The surface this binder covered ran from a helix near the start of the target's chain, across a loop bearing a proline and a phenylalanine, to a neighbouring strand and loop. The target was a Bacillota protein of the glyoxalase/bleomycin resistance protein/dioxygenase superfamily.

Its sequence, possibly one domain of the protein, was: MLFQRIDTVFVLVPHLETAKGWYTKVLELPVLFEDVTNNRIVLKLGETPLTLWKTDTTYESNRPPHFNFFSEDIETAHSHLRNKGVTVEAIETYDSMSSFVFYDPFGNKLEVCSF

The starting design, a 71-residue minibinder, was: RRPLTPDDEELARLAEEAQERATGPSDRRARLRADLADWLVGELAEGPLDSEDAREAFRELQDYLRAWLAR

The two are predicted to dock like this:
């Protein structure tokens, strides 16, 4: 097997410290490691971390999500984000999978699934 | 919690007004920026997030929301 795992997923943000504040407080993802010299902050998320990467982005959400979060309790996840003022879409259920889209305030389109 | 400056109060007002106006998918960019502005004013008032990065974000949001609401 040539590859063993996906090592990280990247989320592009225009303001690294501001994004760190939001992701740690709203999504409750603790900081694992900061590499500000290389414009990255690594957040703890199970076995595969999420890496914030500073870029000159324009707050656009014009692409489908490149990854999704898994939540054991998608209803609680949805309510948590809504109560924190996050822009969330409705939970959709197809067969045995439920999912919903939400947006971070930097314009990234993100997705949560449960099955 | 420290008192809001006049700039903080302006951004909070711009955010509230934009949140009320940005009601559909075509306004999602403005709504998300208003949401960030509202959150950021609260974080700056609490103190720990007062950084050059946060102040740069603040100014960009202020400029954007002023322009969007003026249309």
């Amino acid at each position: 097997m040539l590859f063993q795992r996906i090592d990280t997923v990247f989320v592009l943000v225009p303001h690294l410290e501001t994004a760190k504040g939001w992701y740690t407080k709203v999504l409750e993802l603790p900081v694992l490691f900061e590499d500000v010299t290389n414009n990255r902050i690594v957040l703890k998320l199970g076995e595969t971390p999420l890496t914030l990467w500073k870029t000159d982005t324009t707050y656009e959400s014009n692409r489908p999500p490149h990854f999704n979060f898994f939540s054991e309790d998608i209803e609680t996840a949805h309510s948590h984000l809504r109560n924190k003022g996050v822009t969330v879409e409705a939970i959709e259920t197809y067969d045995s999978m439920s999912s919903f889209v939400f947006y971070d305030p930097f314009g990234n389109k993100l997705e949560v699934c449960s099955f | 919690r420290r008192p809001l400056t006049p700039d903080d109060e302006e951004l909070a007002r711009l955010a509230e007004e934009a949140q009320e106006r940005a009601t559909g998918p075509s306004d999602r960019r403005a709504r998300l920026r208003a949401d960030l502005a509202d959150w950021l004013v609260g974080e700056l008032a609490e103190g720990p997030l007062d950084s050059e990065d946060a102040r740069e974000a603040f100014r960009e949001l202020q400029d954007y929301l002023r322009a969007w609401l003026a249309r």

Every structure and every outcome here was computed rather than measured.

At the outset, the binder's second helix laid R28, L32 and L36 across the target's Y103, P105 and F106, and its D35 hydrogen-bonded to target T87. Further along, binder W39 and E43 met the target helix. From the binder's third helix, D53 reached the beginning of that same target helix, while E56, A57 and E60 gathered around target H15.

The first mutant, R13E/D35E/D38A, ranked far higher than the start and became the running best. Binder E35 kept the hydrogen bond to target T87 and also rested against V86, plausibly because glutamate reaches one carbon further than aspartate. Binder positions 13 and 38 had no lasting contact before or after. Position 35 offered the visible explanation, but the credit belonged to the three replacements together.

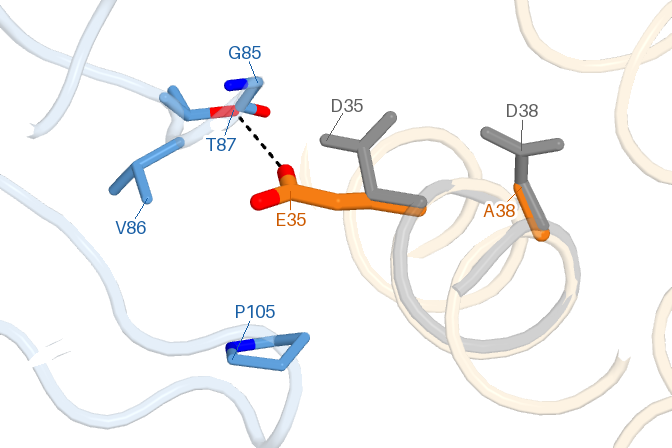
D35E and D38A are shown near target V86 and T87, with old side chains gray, new ones orange and target residues blue. Throughout, dashed lines are the polar contacts of just the one model drawn; the text counts only contacts that most of the models share.

Built on that design, G24S/R33A/W39F/P48L ranked higher. Binder W39 had lain against target G21 and W22, and the smaller F39 reached V26 as well, suggesting a better fit to this nonpolar patch. A33 gave up the arginine's contact with target Y59, and binder R29 lost its salt bridge to target E60. In the binder's loops, position 24 stayed clear of the target and 48 still only grazed its K25. All four replacements were carried into the running best.

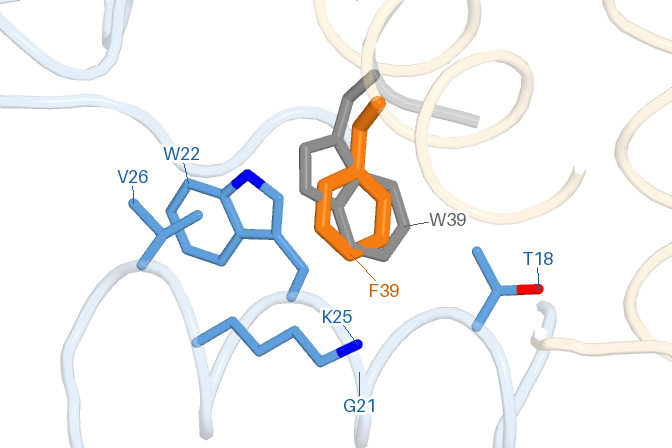
W39F is shown with target G21, W22 and V26.

Next came E35L/L40A/L49S/D53E, which ranked far lower. The binder could not be placed with confidence, so only the old contacts offered clues. Leucine could not supply the hydrogen bonds that binder E35 by now made to target T87, backbone included. Shrinking binder L40 and L49 probably uncovered target T18, which D53 had also held.

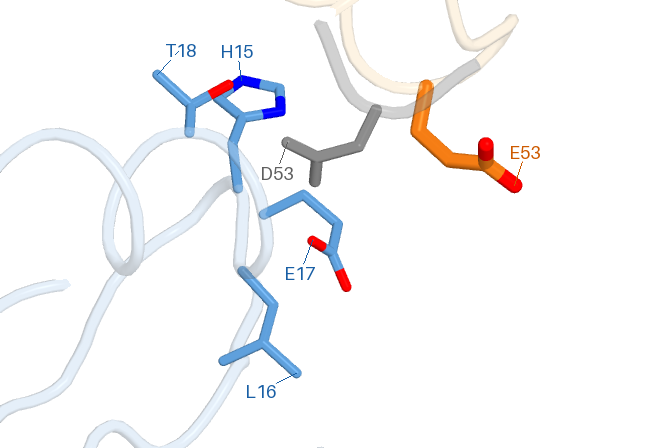
D53E is overlaid on the earlier pose beside target H15, L16, E17 and T18.

R28D/F39I/D53L/A54S also ranked far lower, with no dependable model of the complex. Binder D53 had hydrogen-bonded to the backbone of target L16, E17 and T18. A helix's first turn exposes amide groups that suit a carboxylate, and a leucine side chain cannot satisfy them. The binder's packing from R28 onto target Y103, and from F39 onto the target helix, may have suffered too.

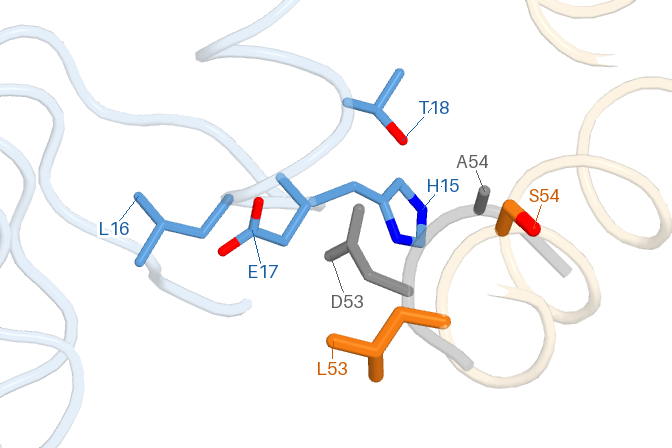
D53L and A54S are overlaid on the earlier pose near target H15 through T18.

With L32A/E35N/L48S/D53E, the design ranked far lower. Binder A32 kept target P105 but lost Y103, and N35 kept a hydrogen bond to target T87 but lost its backbone and V86. Binder E53 no longer bonded to target T18 and brought its charge close to the similarly negative target E17. New contacts from binder L36 to target T18 and binder S51 to target E17 evidently did not compensate, and S48 still just brushed target K25.

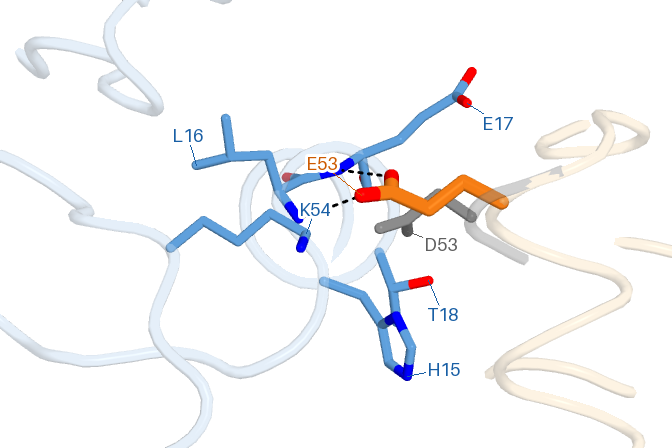
D53E appears among target H15, L16, E17, T18 and K54.

A12I/A33V/F39W ranked lower than the running best. Restoring tryptophan at binder position 39 kept target G21 and W22 but lost V26, and binder E35 lost its bond to the backbone of target T87. Binder V33 grazed target P105, R29 picked up target Y59, and I12 made no lasting contact. This again pointed toward phenylalanine at 39, although neither comparison isolated it.

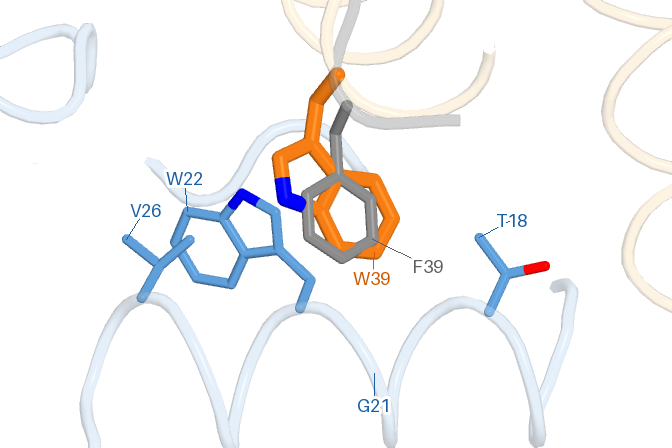
F39W is drawn against target T18, G21, W22 and V26.

The mutant L32Y/E35H/E43W ranked far lower, and its position on the target was uncertain. Tryptophan removed the charge behind binder E43's salt bridge to target K25. Tyrosine may have been too bulky where binder L32 met target Y103 and P105, and histidine may have missed E35's bonding geometry at target T87.

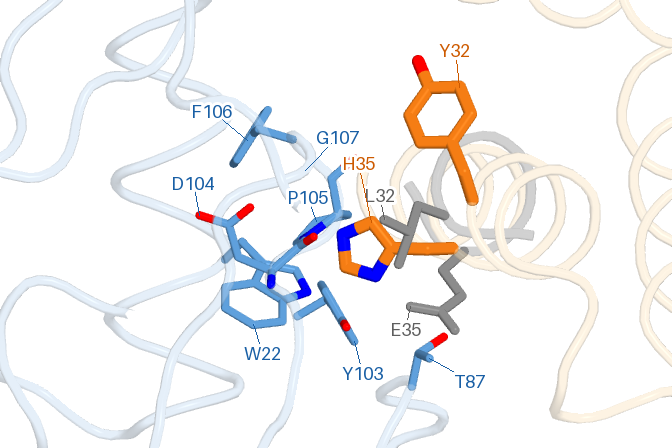
L32Y and E35H are superimposed on the earlier pose by target T87, Y103 and P105.

L36Y/E43K/A57I fell far lower in rank and gave no trustworthy complex. Binder E43 had paired with target K25, so lysine there would be expected to turn attraction into repulsion. The other replacements added bulk where binder L36 had nestled against target P105 and F106, and A57 against target H15.

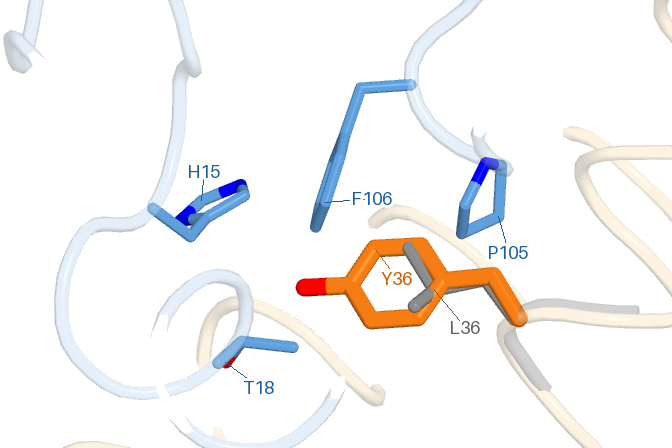
L36Y is set on the earlier pose near target H15, T18, P105 and F106.

E9Q/E17R/A38G ranked about level, and the running best stayed in place. Binder positions 9 and 17 lay in the first helix and 38 in the second, and none engaged the target steadily before or after. That probably explained why even a charge reversal and a helical glycine were tolerated.

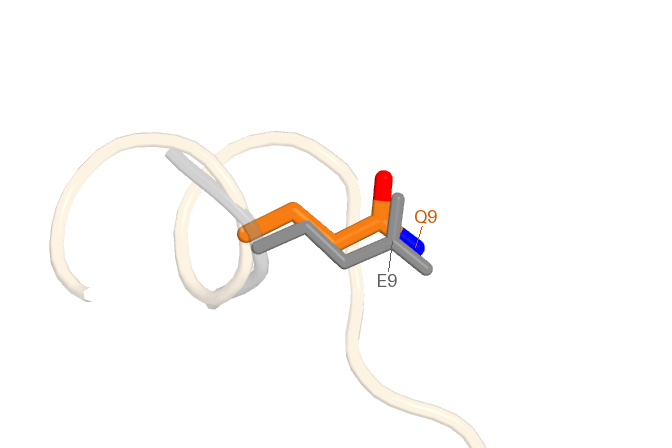
E9Q is shown with no target residue near enough to draw.

For L32V/E35R/L40F, the rank was far lower, and no reliable arrangement emerged. Valine shortened the binder side chain that had spanned target Y103 and P105, arginine put a long positive group where a carboxylate had bonded to target T87, and phenylalanine added a ring beside target T18. Any of these could have spoiled the fit.

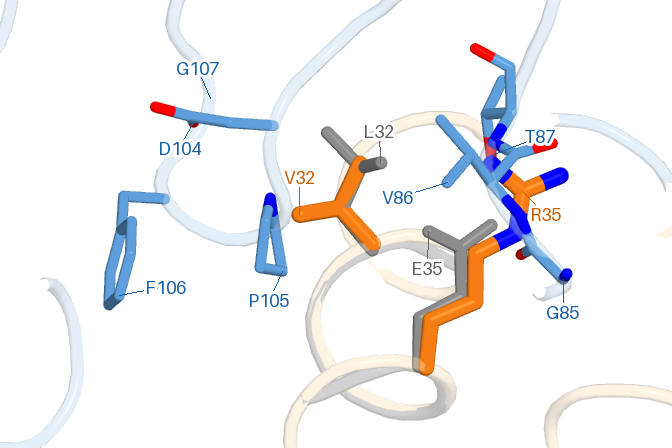
L32V and E35R are overlaid on the earlier pose near target V86, T87 and P105.

R28K/E35D/L40N ranked far lower too, without a convincing placement. Aspartate at binder position 35 had supported a modelled complex in the starting design, so it seemed unlikely to be the whole cause. Asparagine made the binder's leucine contact with target T18 polar, and lysine lacked the flat guanidinium group that can help arginine lie against a ring such as target Y103.

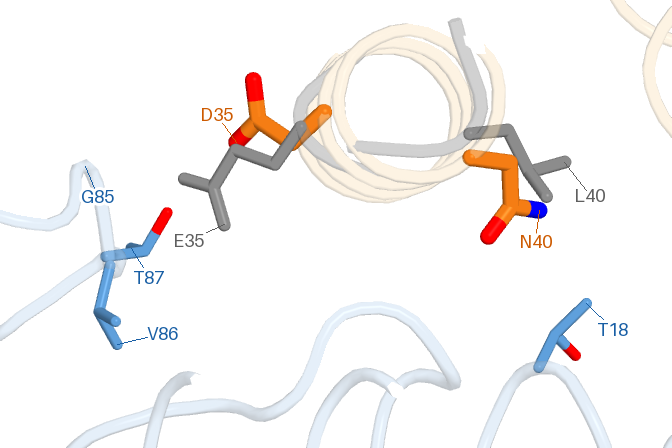
E35D and L40N appear with target T18, V86 and T87.

L32G/E35K/D53R/A54L came out far lower in rank, its placement unresolved. The binder carboxylates that had bonded to target T87 and to the start of the target helix both became positive side chains, ill suited to accepting hydrogen bonds. Glycine also left no side chain to cover target Y103 and P105, while leucine enlarged a binder residue that had only skimmed target T18.

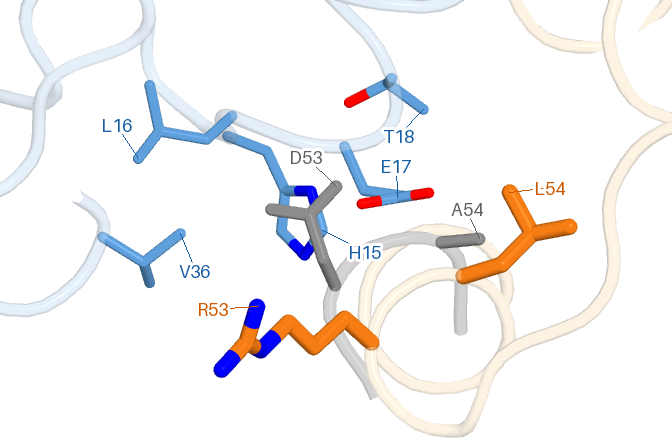
D53R and A54L are drawn with target H15 through T18 and V36.

Then L32D/F39W/L49E/D53E ranked far lower, and the model could not settle on a complex. Charges replaced the binder leucines that had leaned on target Y103, P105 and T18, and burying an unpaired charge is generally costly. Binder W39 and E53 had each appeared in lower-ranking mutants already, though always with other replacements.

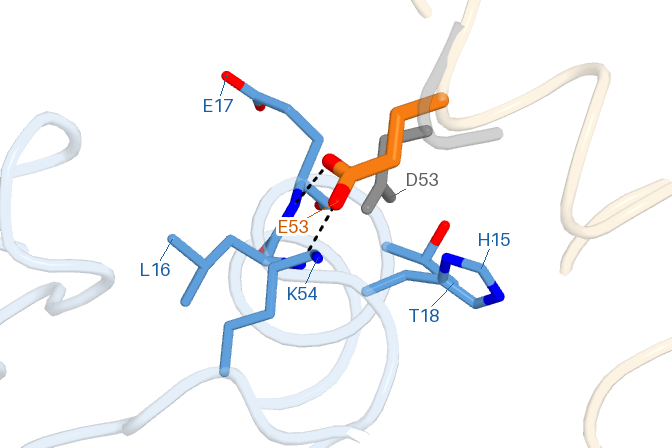
D53E is shown beside target H15 through T18 and K54.

L32H/E35M/E56L/A57L likewise ranked far lower, leaving its new contacts unknown. Methionine offered length at binder position 35 but no carboxylate for target T87, and histidine brought polarity to the target's Y103 and P105 patch. The leucines in the binder's third helix may have crowded target H15, which A57 had packed against and E56 had lightly touched.

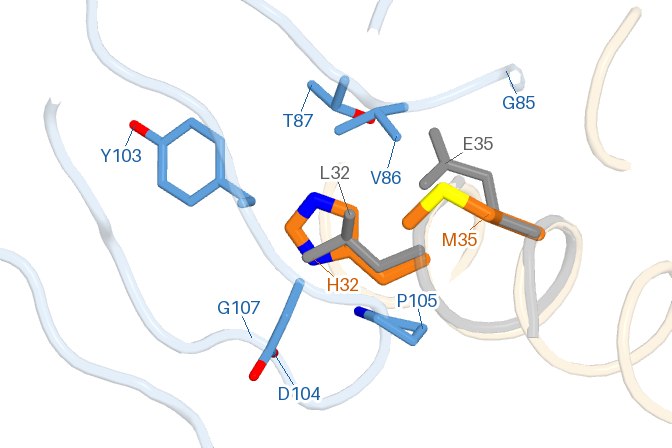
L32H and E35M appear near target V86, T87, Y103 and P105.

The combination E13R/L32A/E35N/G42P ranked far lower. As before, binder A32 lost target Y103, and N35 lost target V86 and the backbone bond to T87. The repeated pattern suggested that these contacts mattered. However, although binder positions 13 and 42 made no lasting contact, proline at 42 could have distorted the second helix.

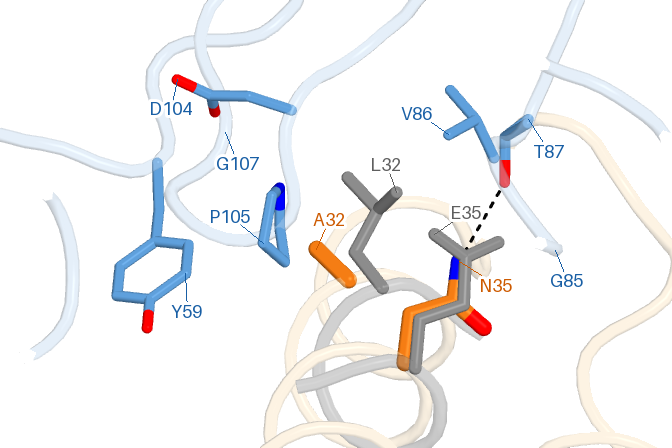
L32A and E35N are shown with target Y59, V86, T87 and P105.

L32Y/L40K/D53L ranked far lower and yielded no credible pose. Leucine again removed binder D53's means of bonding to the start of the target helix. Lysine placed a charge where binder L40 had covered target T18, and tyrosine may have crowded target Y103 and P105.

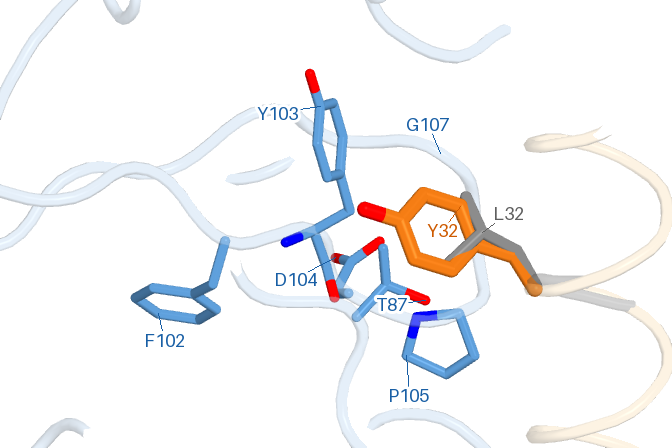
L32Y is superimposed on the earlier pose beside target T87, Y103 and P105.

With R28F/L36W/F39L/A54L, the design ranked far lower and could not be reliably positioned. All the new side chains were hydrophobic, so greasiness alone was apparently insufficient. Binder W36 may have overfilled the space by target P105 and F106, while L39 lacked the ring that had met target G21, W22 and V26. The binder's contacts with target Y103 and T18 may also have shifted.

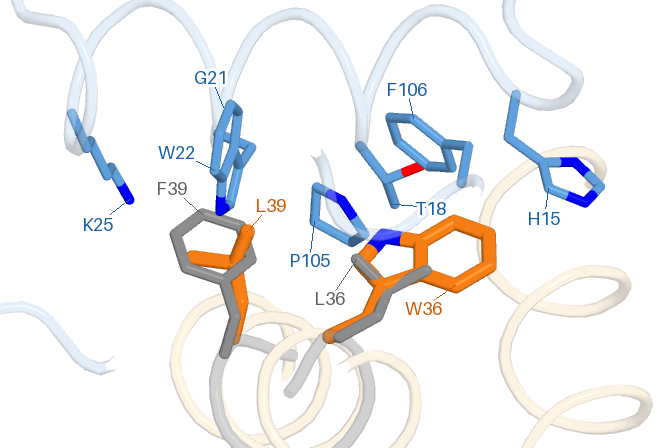
L36W and F39L are drawn with target G21, W22, P105 and F106.

L40Q/E43K/E56Y ranked far lower, its docking left in doubt. Lysine once more reversed the binder charge facing target K25, and glutamine made the contact with target T18 polar. Binder E56 had only brushed target H15, so the contacts said little about the tyrosine's part.

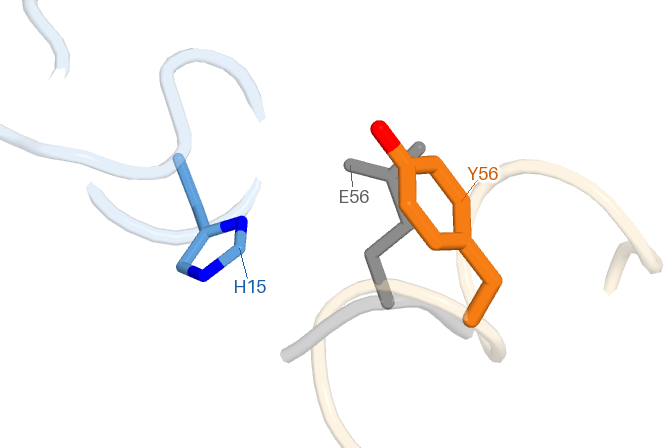
E56Y is overlaid on the earlier pose next to target H15.

The best design overall was therefore the second mutant, carrying R13E/G24S/R33A/D35E/D38A/W39F/P48L. It ranked far higher than the start, and its interface was predicted with confidence.

Its sequence was: RRPLTPDDEELAELAEEAQERATSPSDRRARLAAELAAFLVGELAEGLLDSEDAREAFRELQDYLRAWLAR

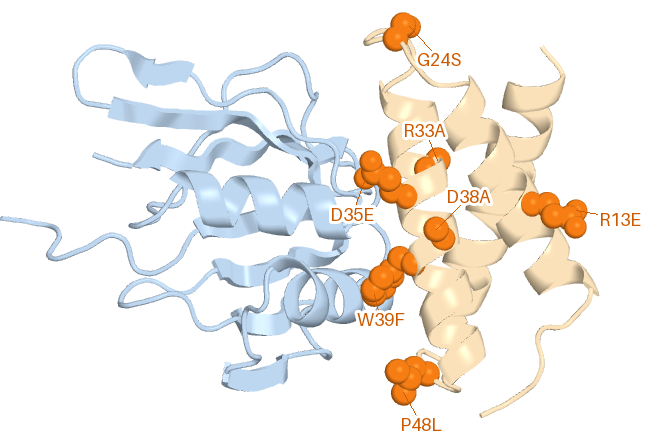
The whole final complex is shown with the target pale blue, the binder pale orange and side chains differing from the start as orange spheres.

So what did this target want? Because replacements always came in groups, the preference at each position remained an inference. Along the binder's second helix, the predictions favored R28 against target Y103, leucines at 32 and 36 over target Y103, P105 and F106, and phenylalanine at 39 against target G21, W22 and V26. They favored glutamate at binder position 35 for target V86 and T87, glutamate at 43 opposite target K25, and leucines at 40 and 49 over target T18. In the binder's third helix, they favored a short aspartate at 53 to cap the target helix, with a small A57 and a hydrogen-bonding E60 beside target H15.

The predictions went against designs that removed or reversed the binder's negative charges at 35, 43 and 53, lengthened that aspartate, or made the packing leucines smaller, bulkier or polar. What they favored was closely sized nonpolar packing, flanked by carboxylates with the reach to meet their partners.